Engineer: The site on RimP, a ribosome maturation factor from Prochlorococcus, sets a strand with backbone groups to satisfy beside a helix mixing oily, polar and acidic side chains. How does one minibinder suit both?

The target sequence is MSNQTVSELKVLTAKSATNYGFDVTDFKMFTHLNPLSIQVNIRHKNPDKKVTIDDCSILSQYIDEAIQGSSILDQPFNLEISSEGIGDFLTEEKDFQTFKGFPVEVSYQDLKKIEQQINGLLLKRTDNELHINQKGKTQRIPVEDVIQVRLATPSG

The starting binder, our first baseline, is MKTEKEKFKELLKRAKEILKKLNEENKDKEISANIFFIKNGVSYTVEEAGGLVSSDYLVFRMTRTEVR

This is the structural model for those sequences.
Amino acid sequence: MSNQTVSELKVLTAKSATNYGFDVTDFKMFTHLNPLSIQVNIRHKNPDKKVTIDDCSILSQYIDEAIQGSSILDQPFNLEISSEGIGDFLTEEKDFQTFKGFPVEVSYQDLKKIEQQINGLLLKRTDNELHINQKGKTQRIPVEDVIQVRLATPSG
Amino acid sequence: MKTEKEKFKELLKRAKEILKKLNEENKDKEISANIFFIKNGVSYTVEEAGGLVSSDYLVFRMTRTEVR
């Protein structure tokens, strides 16, 4: 599978999802599988809405039809749409406003350049600091030291 | 007020309805649909998920065996 083919499918998939009201948060191809597998994680563009099973059904059909009609891919495939309605990683300003009070995992680099990870409730992110409530204490991490922030997935 | 288990049972019922409709609509095509529920990294079909009280997320799979 050429890198150009993968890139074209990613662009087509993202465009199709956008036209239907969703953002693609992750795109992966597994070309070693038979049939090959295309995995797409989506979120609703409206942060107040969650991805439903009906949304997944409709979007899956729309993307499948777009791929088939494009002739970019001329072999059998599996198209898999994940219902992760809230992206796991917080990156944009709106993410930190939307998920205030939610459990998060924060990876950051300490003064010795050693990667550390803490869990806590998201309080806010300013221009300079990320604030996390860890068991009643506010931890303040300089934004430049933050490697990533992800939602702590409820383990059920 | 619905429990987590009751909400999940409703989701399973909806999943079965969707799959029945889609696979009937596509029975003359080389396309099929399935839904998998993921719990703690383990994948469950709609039939296997009946014993669960929740899932972490779901995957909707469209399989196309012939490309035009």

Analyst: All structures and outcomes here are computed predictions, not laboratory measurements. Mutations are always in the binder, which lays its first helix and third strand against the target.

Engineer: What does I18P+L22F do in the first helix?

Analyst: The modelled interaction gets stronger, and this mutant becomes the baseline. F22 keeps the contact with target Q61 and adds S57, while P18 holds target I53 but loses D54. The binder shifts, bringing M62 against target F77 and L79 and breaking the links from R14 to target D54 and R64 to target Q68. The larger ring may cover the helix better, but neither mutation is isolated.

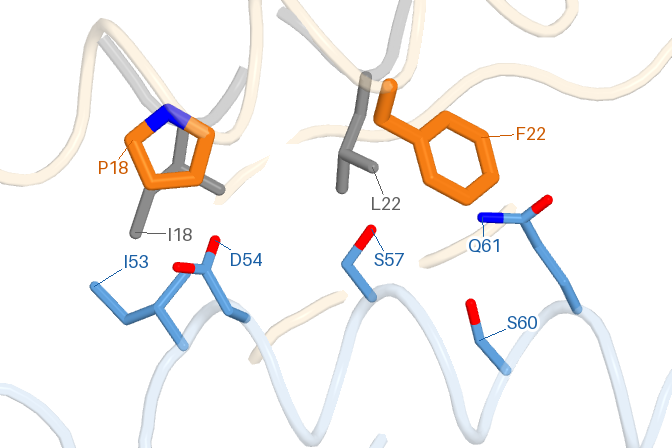
I18P+L22F near target I53, D54, S57 and Q61, with old side chains gray, new ones orange and target residues blue. In every panel, a dashed line is a polar contact in that particular model; the text goes by what most predictions agree on, which may be fewer bonds.

Engineer: And A15V+F60E?

Analyst: Predicted binding is far weaker, with no reliable placement of the binder. In the baseline, A15 only grazes target I53, while F60 lies against target I53, C56, S57 and S60. Burying a carboxylate there is probably costly, though V15 may contribute.

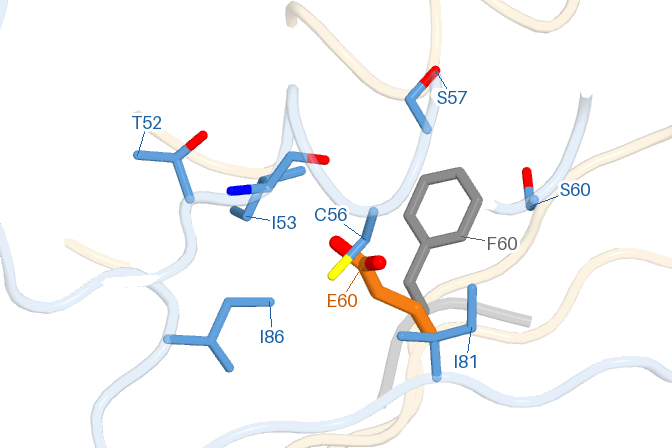
F60E overlaid on the earlier pose, near target I53, C56, S57 and S60.

Engineer: What about R61N+R64N on the third strand?

Analyst: The computed interaction holds steady, so the baseline stays. The salt bridges to target E80 and D64 go, but N61 still touches the former and N64 hydrogen-bonds to the latter. The backbone bond to target F77 survives. Neutral polar contacts seem adequate here.

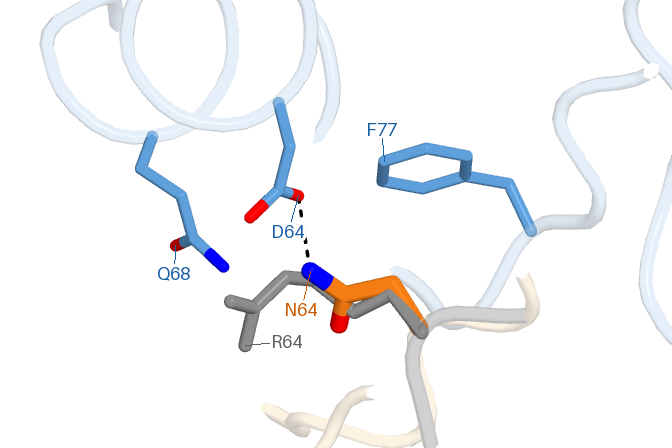
R64N beside target D64, Q68 and F77.

Engineer: How does P18V fare?

Analyst: It strengthens the modelled interaction and is carried forward. Both residues contact target I53, but in the adjusted pose R14 regains its salt bridge to target D54, while F22 leaves target S57. Valine restores the backbone NH that proline lacks, which plausibly steadies the helix.

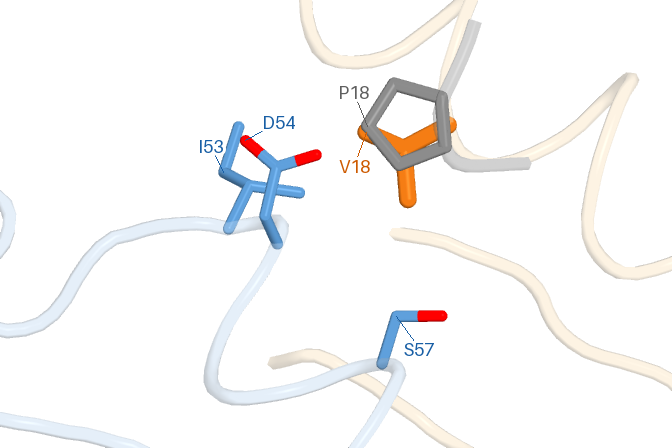
P18V near target I53, D54 and S57.

Engineer: Y57F+L58V, early in the third strand?

Analyst: Predicted strength is about the same, and neither is kept. Position 57 loses a faint contact with target S82, and V58 retains target I53 while giving up I86. A smaller hydrophobic group appears sufficient at 58.

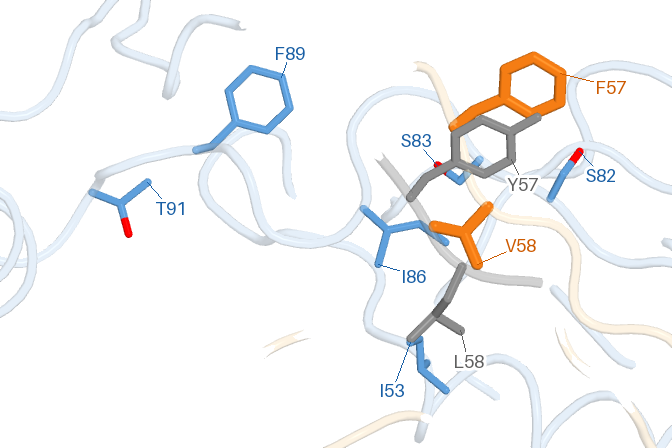
Y57F+L58V with target I53, S82, S83 and I86.

Engineer: What happens with F22S?

Analyst: The modelled interaction gets much weaker. The ring rests on target Q61, whereas serine only brushes target S57. As the binder moves, M62 loses target F77 and L79, and R61 loses target N78. Bulk at 22 may therefore help seat the strand as well.

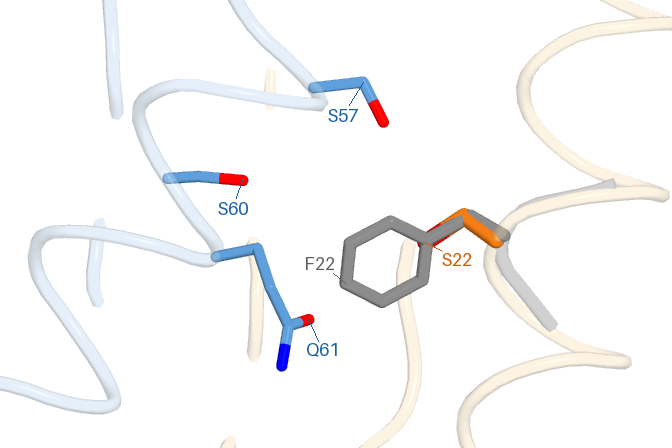
F22S beside target S57, S60 and Q61.

Engineer: And I31E+R61V?

Analyst: This mutant is predicted to bind more weakly. On the first strand, a glancing isoleucine gives way to a negative charge near target D64. V61 still touches target N78 and E80 but cannot form the salt bridge. Since the mutant containing R61N tolerates that loss, repulsion from E31 is the likelier cause, though it is not isolated.

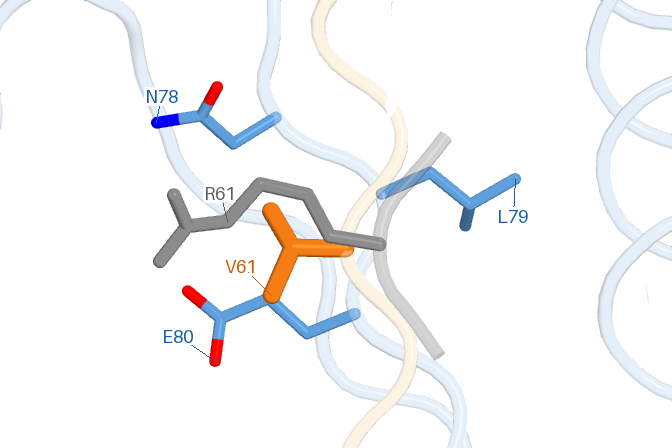
R61V near target N78, L79 and E80.

Engineer: What does F60L+M62F give?

Analyst: A far weaker computed interaction. The strand slips along the target: the backbone bond from position 60 moves from target I81 to S83, and that from 62 moves from target L79 to I81. F62 takes over the old F60 site on target C56, S57 and S60. That patch may prefer an aromatic ring enough to pull the strand out of register.

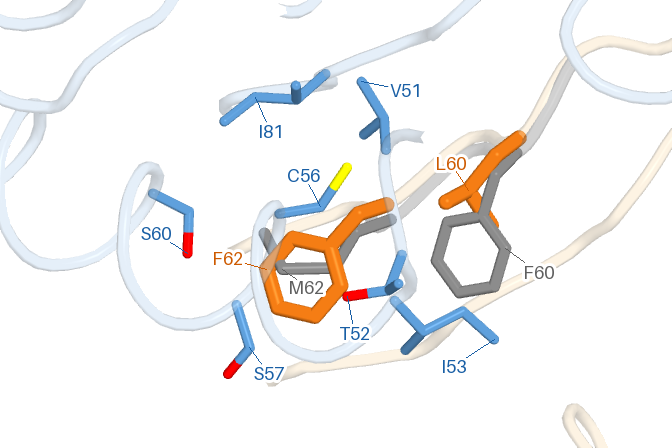
F60L+M62F with target I53, C56, S57, S60 and I81.

Engineer: How about R14K+T65S?

Analyst: The modelled interaction is essentially unchanged, and the baseline stands. Lysine preserves the salt bridge to target D54, suggesting that either positive residue serves. Loop position 65 skims target P76 with either side chain.

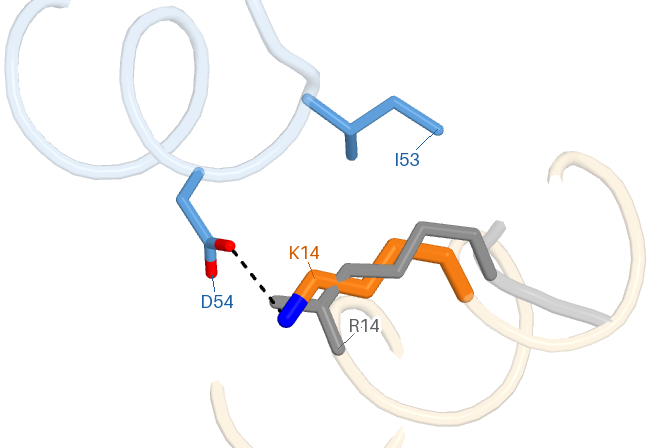
R14K beside target I53 and D54.

Engineer: L11D+A15K, in the first helix?

Analyst: Predicted binding weakens. L11 rests against target I53 and A15 grazes it, but neither replacement keeps a stable contact. In the shifted pose L58 also leaves that isoleucine, although F60 reaches it. Charged groups probably make poor neighbours for this oily side chain.

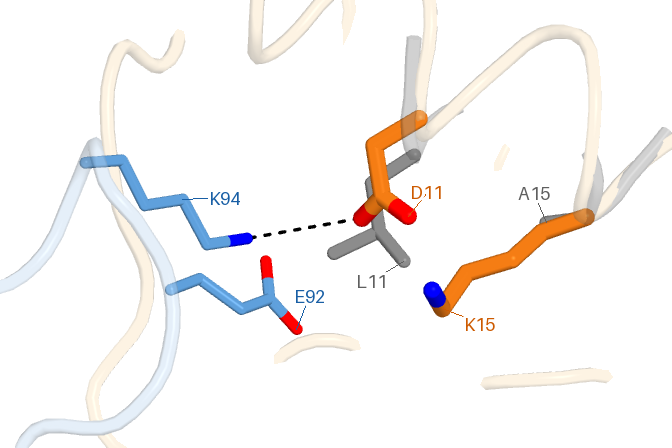
L11D+A15K with target E92 and K94.

Engineer: What follows from R64S?

Analyst: The interaction gets weaker in the model. Serine keeps the backbone bond and packing with target F77, but loses the salt bridge to target D64 and the contact with Q68. Asparagine, tolerated earlier, still hydrogen-bonds to that aspartate, so reaching it may matter more than carrying a charge.

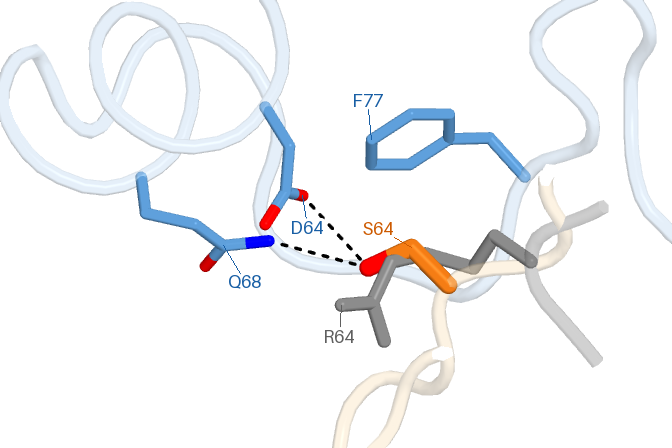
R64S near target D64, Q68 and F77.

Engineer: And R68P, at the binder's tail?

Analyst: Computed strength stays level, so it is not adopted. The arginine only brushes target Q68 and proline makes no lasting contact, leaving little to lose.

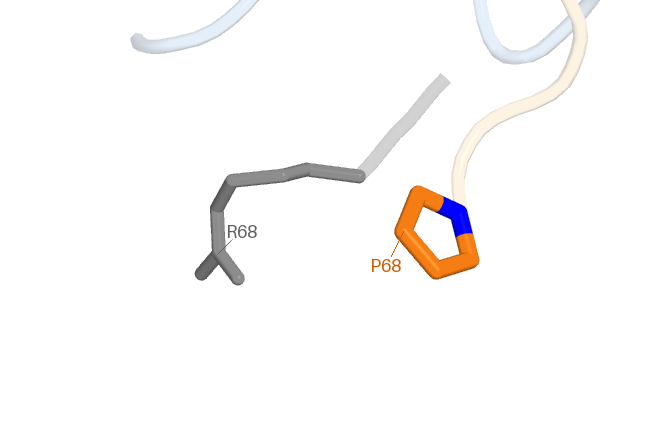
R68P, with no target residue close enough to draw.

Engineer: What does N40D do?

Analyst: It leaves predicted binding about where it is, and the baseline remains. The pose moves, but this loop position has no persistent target contact as either amide or acid.

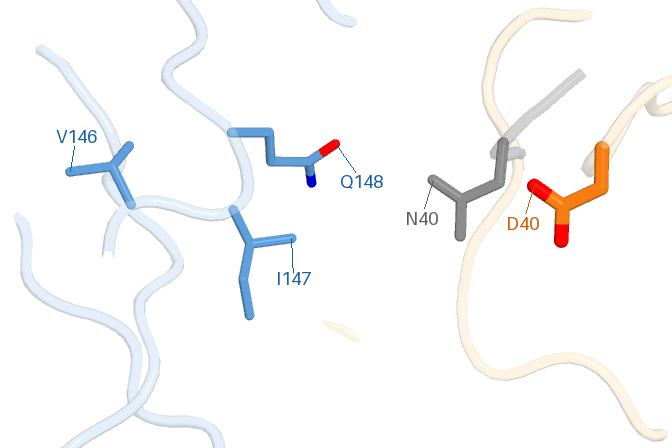
N40D with target V146, I147 and Q148.

Engineer: And V53A?

Analyst: The modelled interaction is comparable, and valine stays. Neither side chain engages the target from this binder loop, so trimming it removes no interface packing.

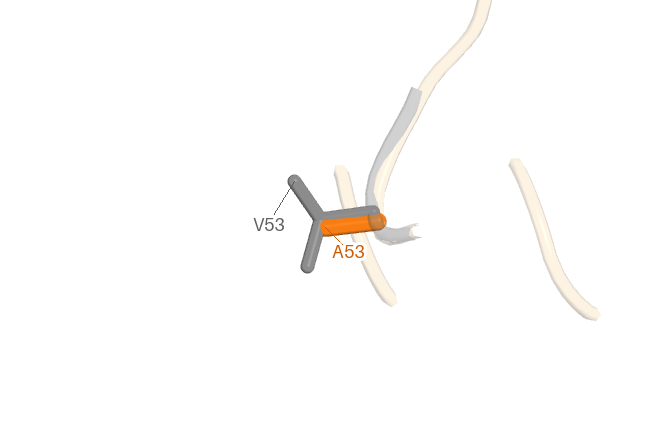
V53A, with no target residue within drawing range.

Engineer: How does M62L+T65S compare?

Analyst: It roughly matches the baseline in predicted strength and is set aside. Leucine keeps the contacts with target S60 and D64 and the backbone bond to L79, while shedding methionine's packing against target F77 and L79. Position 65 still skims target P76. The longer reach of methionine seems dispensable.

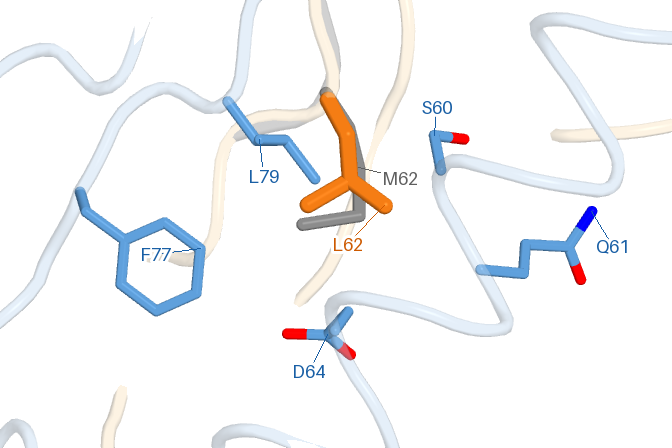
M62L near target S60, D64, F77 and L79.

Engineer: What about F22N+M62F?

Analyst: The computed interaction weakens sharply. N22 trades packing against target Q61 for a hydrogen bond to S57. F62 stays in register, touching target S60 and Q61, but loses side-chain contact with target D64, F77 and L79. The result echoes F22S, although both mutants containing F62 also fare badly, so either mutation could be responsible.

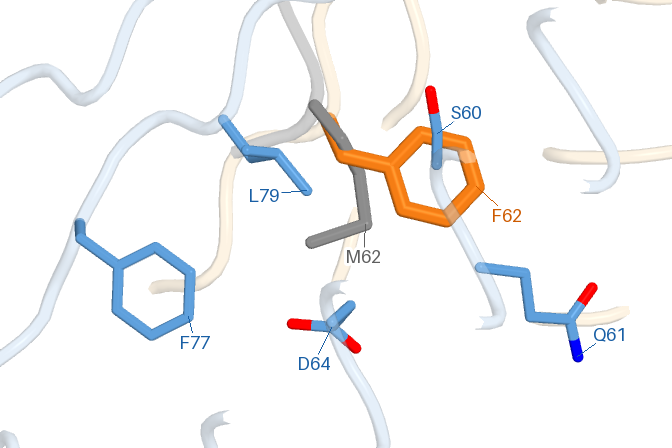
M62F with target S60, Q61, D64, F77 and L79.

Engineer: And E30G+M62L?

Analyst: The modelled interaction gets stronger, making this the baseline. L62 makes the same contacts as in M62L+T65S, and loop position 30 has no stable target contact before or after. The pose shifts, but the contacts do not explain the gain. The comparison hints at a role for G30, perhaps through loop flexibility or removal of a negative charge, without isolating it.

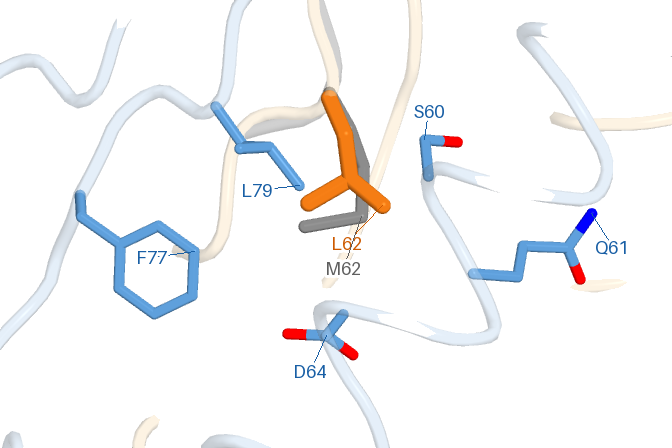
M62L beside target S60, Q61, D64, F77 and L79.

Engineer: Which design ranks highest overall?

Analyst: That one, which differs from the start by I18V+L22F+E30G+M62L. Its predicted interaction is far stronger than the starting binder's, and its interface is modelled with confidence.

Its sequence is MKTEKEKFKELLKRAKEVLKKFNEENKDKGISANIFFIKNGVSYTVEEAGGLVSSDYLVFRLTRTEVR

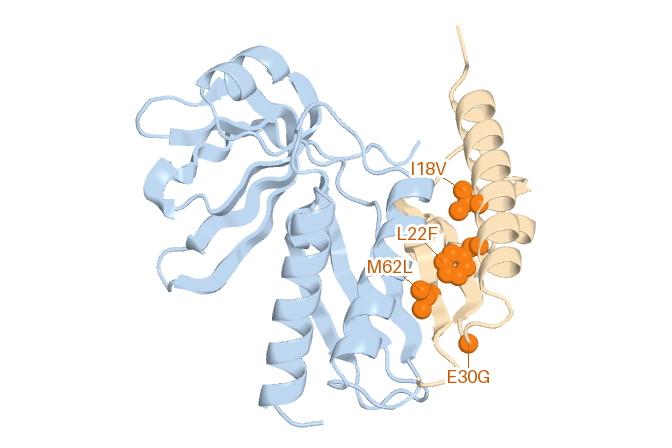
The whole final complex, with the target pale blue, the binder pale orange and side chains that differ from the start as orange spheres.

Engineer: So what does this target want from a binder?

Analyst: The predictions favor a strand whose positions 60, 62 and 64 pair with the backbone of target I81, L79 and F77. They favor phenylalanine at 60, leucine or methionine at 62, and a side chain at 64 that can bond to target D64. On the binder helix, they favor hydrophobic L11 and V18 against target I53, a positive residue at 14 facing target D54, and a bulky ring at 22 over target Q61.

They argue against small polar residues at 22, proline in place of valine at 18, and serine at 64. With less certainty, because those mutations come in pairs, they also disfavor charges at 11, 15 or 60, an acid at 31 beside target D64, and phenylalanine at 62.